# A minibinder against a C40 family peptidase

Target, a C40 family peptidase from Actinomycetes: MRENKVRDSLSVAKNQKGDPYVYGAAGPNRFDCSGLTQFSYGRAGLYLPRTSDAQYRYVRHIDKSNIRRGDLMFFLNSGGVYHVGIFVGRNNGDAYILHASRPGTVVHRERVWTSQWRAGTLRRR

Starting binder, 81 residues: MSFLKEFKKLYKGFPPEQQKLFKEAEKLVKKIDSGDASPRDVDPQAHQVMNKLMRKKTPKNEKPVEIVSEFLNKAVKKYLQ

Modelled complex:
């Protein structure tokens, strides 16, 4: 029932909308980016490691075209992974993310701002 | 500015590798404090510093993660006021 748990992870994350971004936080009411994903997946019974780069190495990498709601989006630059969030679907071809995005914001949904991301999943093949 | 001197005293007790990571965080906070960068501008690098610190965290050595996160969060709070 792994696919149910991935869907449930997204439901947990949606319940965190409005919680502030705080460096080093992993819940229950404050998050950084990988803290939100770890908390949400953990509450749904799925393990993720604490940091975004460890999460990237942990998950199965899939083509962007195969990403499904609840799967993870990883953002990279020359220094490695710098951000992670949860894919929530597409609208008019645009991908949308639910995340703890950056200092001064709250957990929220927004349109993805770049094509420079990688898809990862805990769903089985 | 004054919280920079306070946090510098605290990181002297870190293991050497964590002291290097605090110095990276200090450079980012100085850019915010001087107005040369916003928290958004430095966030990817701050995030990567936190990744490195958290990988080295142990039950007996949680202080570096706590101190650096507080340092970064204070700089952000000051900027947003």
């Amino acid at each position: 029932m792994r696919e149910n748990k991935v869907r449930d992870s997204l439901s947990v994350a949606k319940n965190q909308k409005g919680d502030p971004y705080v460096y080093g936080a992993a819940g229950p009411n404050r998050f950084d980016c990988s803290g939100l994903t770890q908390f949400s997946y953990g509450r749904a019974g799925l393990y993720l490691p604490r940091t975004s780069d460890a999460q990237y190495r942990y998950v199965r990498h899939i083509d962007k075209s195969n990403i499904r709601r609840g799967d993870l989006m990883f953002f990279l630059n020359s220094g490695g992974v710098y951000h992670v969030g949860i894919f929530v679907g597409r609208n008019n071809g645009d991908a949308y993310i639910l995340h703890a995005s950056r200092p001064g914001t709250v957990v929220h949904r927004e349109r993805v701002w770049t094509s420079q991301w990688r898809a990862g999943t805990l769903r089985r093949r | 500015m004054s919280f920079l001197k306070e946090f510098k005293k605290l990181y002297k007790g870190f293991p050497p590798e964590q002291q290097k990571l605090f110095k990276e965080a200090e450079k980012l906070v100085k850019k915010i404090d001087s107005g040369d960068a916003s928290p958004r501008d430095v966030d990817p690098q701050a995030h990567q510093v936190m990744n490195k610190l958290m990988r080295k965290k142990t039950p007996k050595n949680e202080k570096p993660v706590e101190i650096v996160s507080e340092f970064l969060n204070k700089a952000v709070k000051k900027y947003l006021q």

## The site

The site is mostly loops, including target Y21 to G24, R50 and T51, N77 to V81, and S101 to G104. Target S52 and D53 lie in a helix, and Y82 and H83 in a strand. The binder meets this surface with its helices 3 and 4.

All structures and binding outcomes here come from computation, and none has been measured. Each round changes the running best, initially the starting binder, and is compared with it.

## Helix 3 and the target loops

Round 1 is P44I, and the variant's predicted affinity stays about level with the running best. Isoleucine rests against target Y82 from helix 3, as proline does, so either nonpolar side chain seems to serve. Nearby, binder D43 trades its hydrogen bond to target Y23 for a salt bridge with R102. The change is not kept.

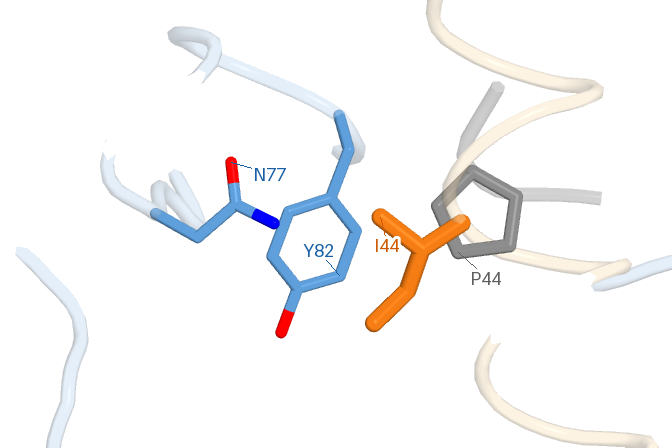
P44I beside target N77 and Y82, with the old side chain gray, the new one orange and target residues blue. The close-ups each come from a single predicted structure, whose polar contacts are dashed; a bond that most other predictions lack is treated as absent in the text.

Round 2 introduces D43G, N73H and V76I, which together are predicted to lower binding sharply. In the running best, binder D43 and N73 hydrogen-bond to target Y23 from helices 3 and 4, and V76 lies against target P103. The variant has no reliable pose. Glycine removes a bonding group and the other changes add bulk, but their effects cannot be separated.

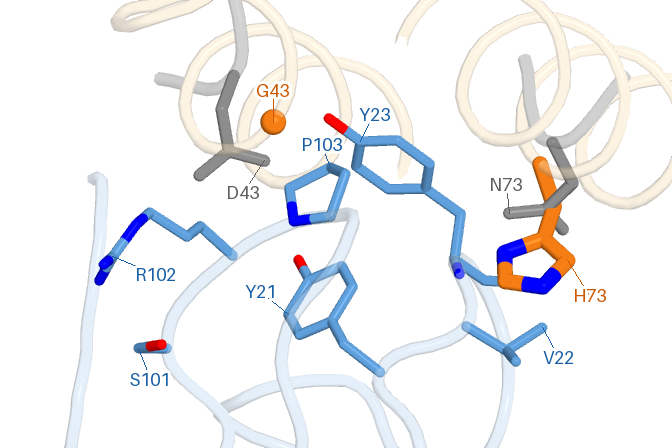
N73H and D43G, laid onto the earlier design's pose, near target Y23, R102 and P103.

In round 3, R40K with D43L makes modelled binding much weaker. Binder R40 lies against target R102 despite their like charges, whereas lysine finds no lasting contact. L43 reaches R102, but its hydrocarbon side chain cannot hydrogen-bond to target Y23, and the contact with P103 goes too. Either change may be responsible.

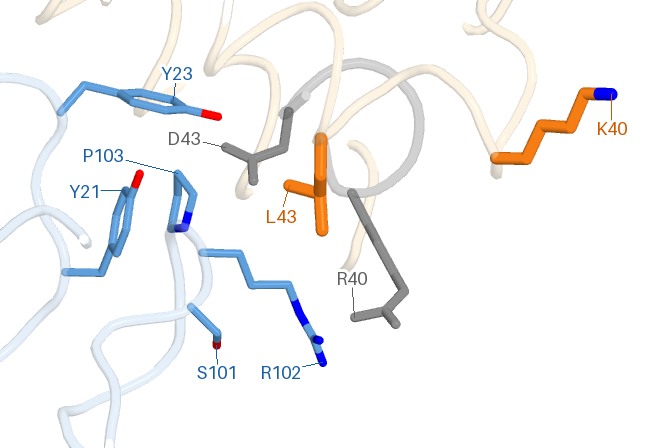
D43L and R40K near target Y23, R102 and P103.

Round 4 pairs P39N with Q48E, and the predicted interaction suffers badly. Binder P39 touches target P103, while Q48 hydrogen-bonds to target N77 and the backbone of G79 and G80. The variant cannot be placed with confidence. Glutamate may put an unwelcome charge beside that loop, though losing the proline could also matter.

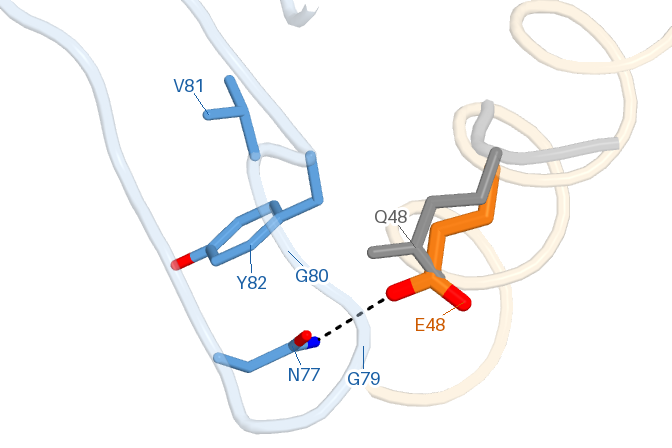
Q48E beside target N77, G79, G80 and Y82.

## The edge at target R102 and P103

Round 5 makes L80E, and this variant is predicted to bind more tightly than the running best. Leucine on helix 4 only grazes target G104, and glutamate only grazes P103 and G104, so contacts do little to explain the gain. An acid may suit an exposed position near target R102 better than a hydrophobic group does. L80E is carried forward.

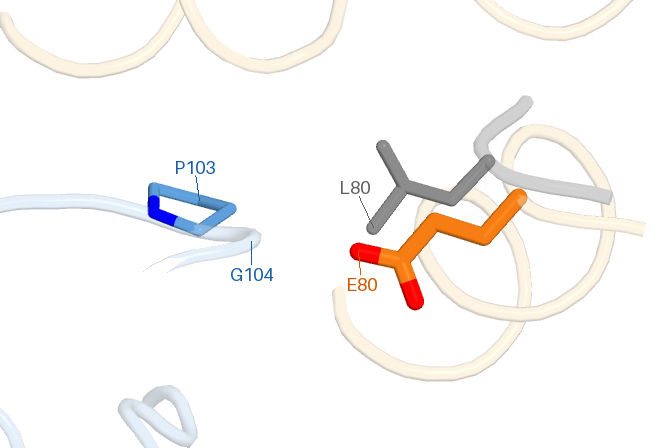
L80E near target P103 and G104.

In round 6, D43N and M54L are expected to strengthen the complex. Binder N43 keeps the aspartate's hydrogen bond to target Y23 and its contacts with R102 and P103. Further along helix 3, L54 lies against target R50 and T51 as methionine does. A neutral amide may be easier to bury, or leucine may lose less flexibility on binding, but the unchanged contacts do not decide it. Both changes are kept.

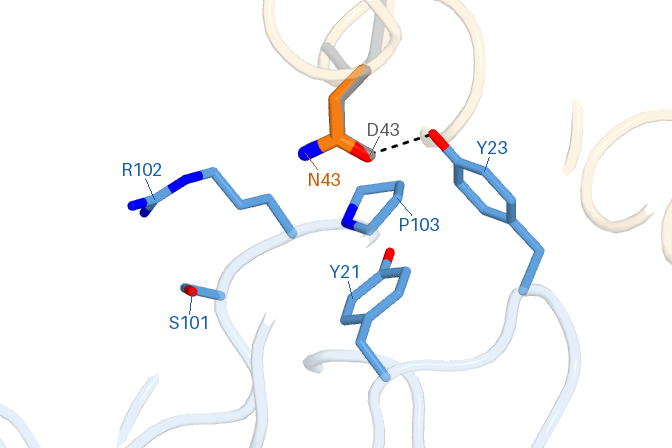
D43N among target Y23, S101, R102 and P103.

## Around target Y23 and T51

Round 7 is S69G, whose predicted affinity sinks below the running best. Serine on helix 4 sits against target Y23, while glycine hardly reaches it, although binder M50 now leans on that tyrosine. The lost contact, or glycine's tendency to loosen a helix, may account for the decline.

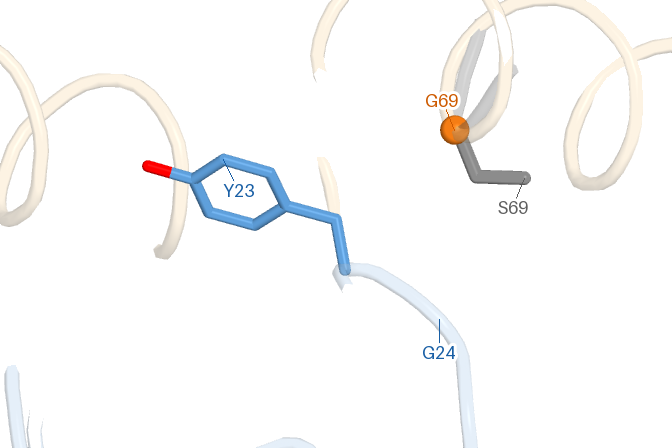
S69G beside target Y23 and G24.

Introducing L54F, S69Y and N73D in round 8 is predicted to lower binding greatly. Binder F54 retains the contacts with target R50 and T51, and Y69 covers target Y23 and G24. D73 loses the asparagine's hydrogen bond to the Y23 backbone, perhaps because aspartate has no side-chain donor. The new rings may also crowd the interface, so the cause stays open.

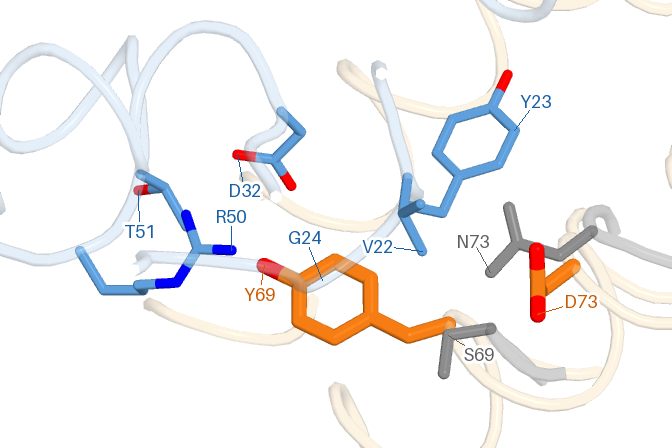
S69Y and N73D near target V22, Y23 and G24.

In round 9, A46M, N51Q and L72F make computed binding far weaker. Binder A46 and L72 both adjoin target Y23, while N51 fits against target T51 and D53 and hydrogen-bonds to S52. No dependable pose emerges. Every replacement is larger, which suggests too little room at one or more of these positions.

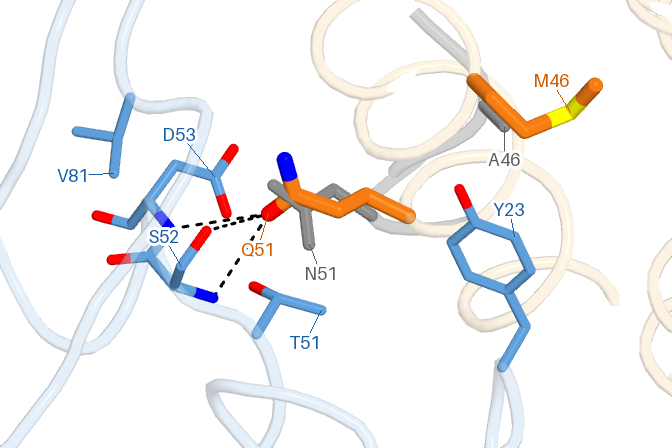
N51Q and A46M near target Y23, T51, S52 and D53.

Round 10 combines Q48I and R55Q, and the modelled interaction suffers heavily. Binder I48 still touches target G79 and Y82 but gives up the hydrogen bonds to N77 and G80. Q55, also on helix 3, replaces the salt bridge to target D53 with a hydrogen bond. The lost charge pair is a plausible cause, as is the fit of a β-branched residue at 48.

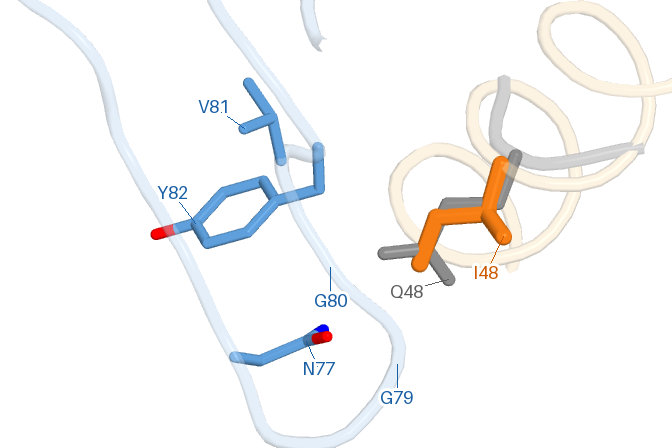
Q48I beside target N77, G79, G80 and Y82.

Round 11 makes N73T alone, and the variant is predicted to bind far less tightly than the running best. Asparagine lies against target Y23 and hydrogen-bonds to its backbone, whereas the shorter threonine scarcely touches it. Binder S69 picks up a bond to that backbone, apparently without compensating. The reach and amide group of N73 therefore seem important.

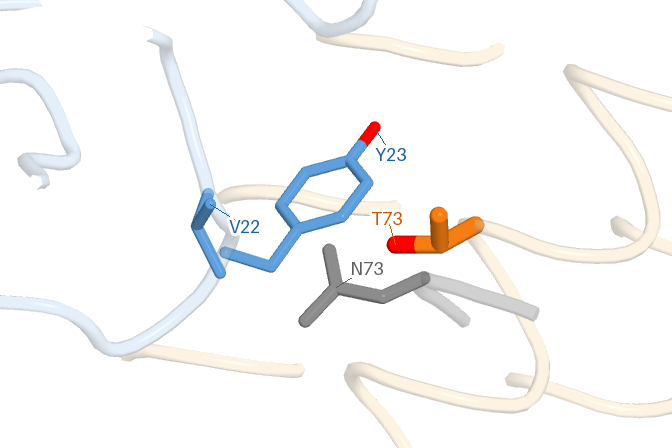
N73T beside target V22 and Y23.

In round 12, R40K, A46S and M50K are expected to weaken the complex severely. These helix 3 changes shorten the side chain beside target R102, add a hydroxyl against target Y23, and put a charge where methionine brushes Y23 and G24. The variant's placement is uncertain. Polar groups may be costly beside the tyrosine ring, but R40K, shared with round 3, could also contribute.

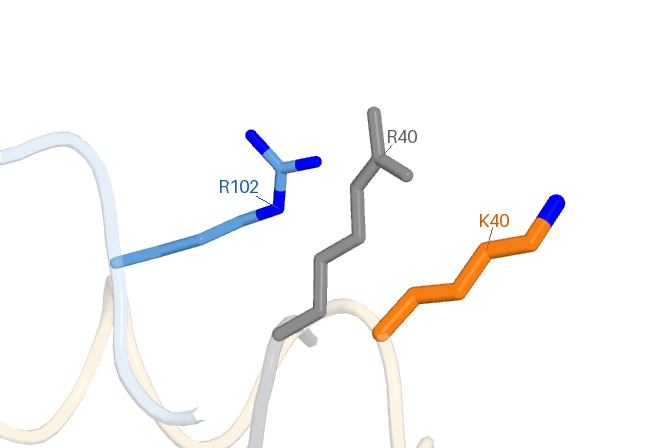
R40K, laid onto the earlier design's pose, beside target R102.

## Along helix 4

Round 13 is I67A, and predicted affinity falls below the running best. Neither residue at this helix 4 position holds a steady contact with the target, so the interface offers no direct explanation. The larger isoleucine may help support the binder's own fold.

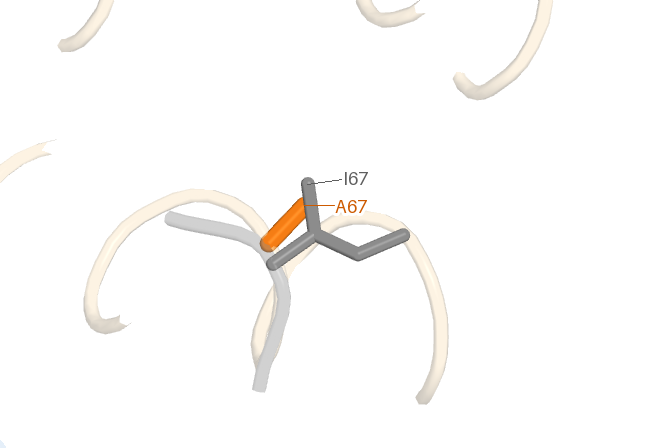
I67A, with no target residue close enough to be drawn.

Round 14 introduces M50Q, N73V and E80R, which are predicted to lower binding steeply. Before the changes, binder M50 lightly touches target Y23 and G24, N73 bonds to the Y23 backbone, and E80 skims target P103 and G104. Afterwards there is no trustworthy pose. Valine cannot make the N73 bond, echoing round 11, and arginine brings positive charge toward target R102, but no change is isolated.

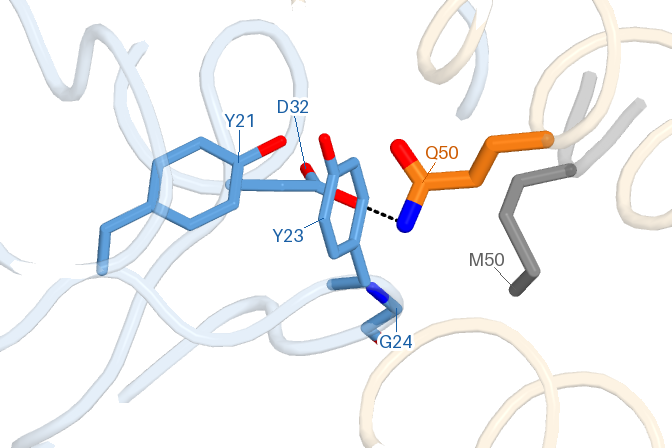
M50Q near target Y21, Y23, G24 and D32.

## Target Y82 and the polar contacts

In round 15, Q48L, S69G and A75V make predicted binding stronger. Binder L48 gives up glutamine's hydrogen bonds and settles against target G79, G80 and Y82, while binder H47 and N51 gain bonds to the backbone of target Y82 and V81. G69 again has little contact with target Y23, and V75, like the alanine it replaces, has no steady target partner.

Since S69G alone is unfavorable in round 7, the gain probably comes from Q48L, A75V or the combination. Hydrogen bonds from position 48 appear dispensable, which points to R55Q or isoleucine's shape in round 10. All three changes are carried forward.

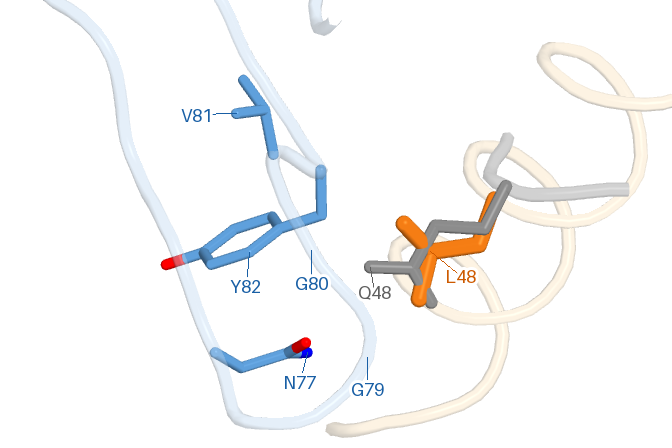
Q48L beside target N77, G79, G80 and Y82.

Round 16 pairs R55V with E66D, and the computed interaction suffers greatly. Binder V55 loses the salt bridge to target D53 and just brushes T51. The shorter D66 on helix 4 no longer pairs with target R30, and binder E70 loses its bridge to R30 as well. The missing charge pairs probably matter, though their shares are unknown.

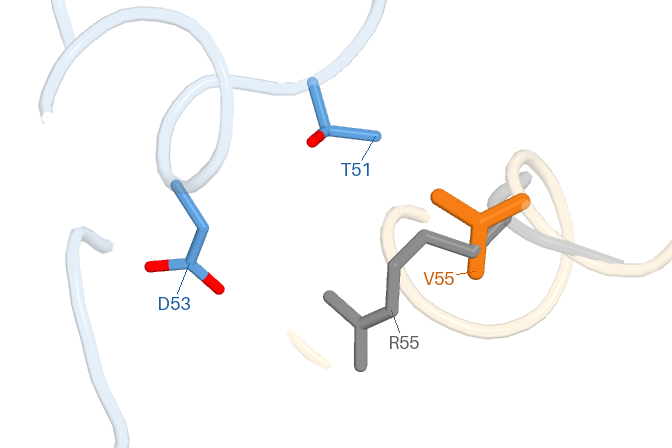
R55V near target T51 and D53.

Round 17 makes N43E, and the variant is predicted to bind much less tightly than the running best. Asparagine hydrogen-bonds to target Y23 and the S101 backbone, while glutamate keeps only the contact with R102. Aspartate is accommodated here in earlier designs, so the extra length may be more of a problem than the charge alone.

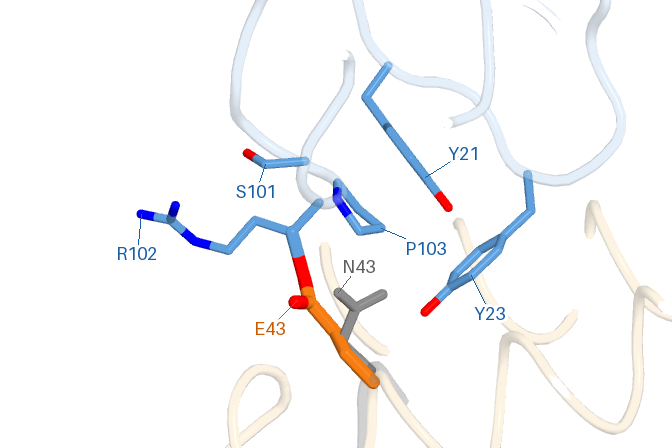
N43E among target Y23, S101, R102 and P103.

In round 18, N51M and L54A are expected to weaken the complex considerably. Binder N51 hydrogen-bonds to target S52 and the V81 backbone, and L54 covers target G24, R50 and T51. The variant yields no convincing pose. Methionine cannot reproduce those bonds and alanine offers much less surface, so both changes are suspects.

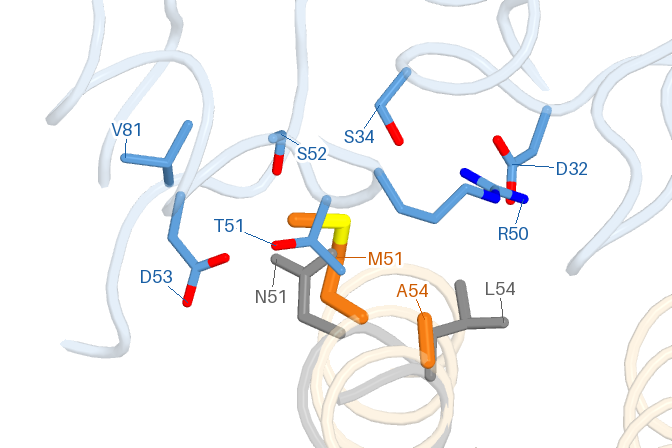
N51M and L54A, laid onto the earlier design's pose, near target R50, T51, S52 and V81.

Round 19 is H47Q, whose predicted affinity rises above the running best. Histidine on helix 3 touches target C33 and Y82 and hydrogen-bonds to S52 and the Y82 backbone. Glutamine stays against Y82 but instead contacts and hydrogen-bonds to target H83. Its flexible amide may fit this polar spot better than a rigid ring. H47Q is kept.

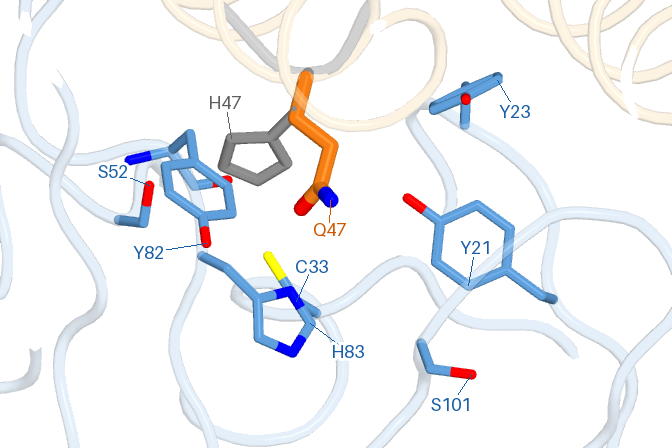
H47Q among target C33, S52, Y82 and H83.

## The resulting design

The best design overall is the round 19 variant: MSFLKEFKKLYKGFPPEQQKLFKEAEKLVKKIDSGDASPRDVNPQAQLVMNKLLRKKTPKNEKPVEIVGEFLNKVVKKYEQ

It carries D43N, H47Q, Q48L, M54L, S69G, A75V and L80E. It is predicted to bind far better than the starting binder, with a confidently modelled interface in which binder E80 forms a salt bridge with target R102.

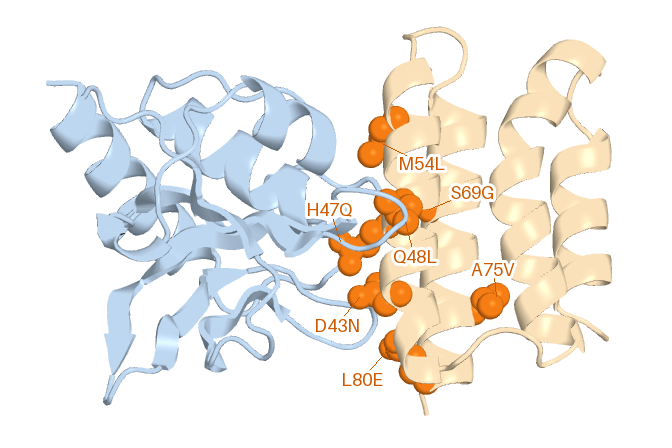
The final complex, with the target pale blue, the binder pale orange and side chains that differ from the start as orange spheres.

## What this target wants

The predictions favor a binder that surrounds target Y23 with nonpolar side chains, here A46, M50, L72 and V76, and reaches it with short amides at 43 and 73. Single changes support those asparagines most clearly, since N43E and N73T each bring a large predicted loss.

Near target Y82 and H83, the models favor glutamine at binder 47, accept proline or isoleucine at 44, and accommodate leucine at 48. Around target R50 to D53, the favored set is binder N51 for hydrogen bonds, L54 for packing and R55 for a salt bridge, although that evidence comes from combined changes. Glutamate is preferred to leucine at binder 80, near target R102.

The predictions argue against lengthening the side chain at 43, removing the amide at 73 or trimming I67, even though it lies away from the target. More tentatively, they discourage extra bulk or charge around target Y23 and losing the positive charge opposite target D53. G69 survives only in combination and should not be read as a preference.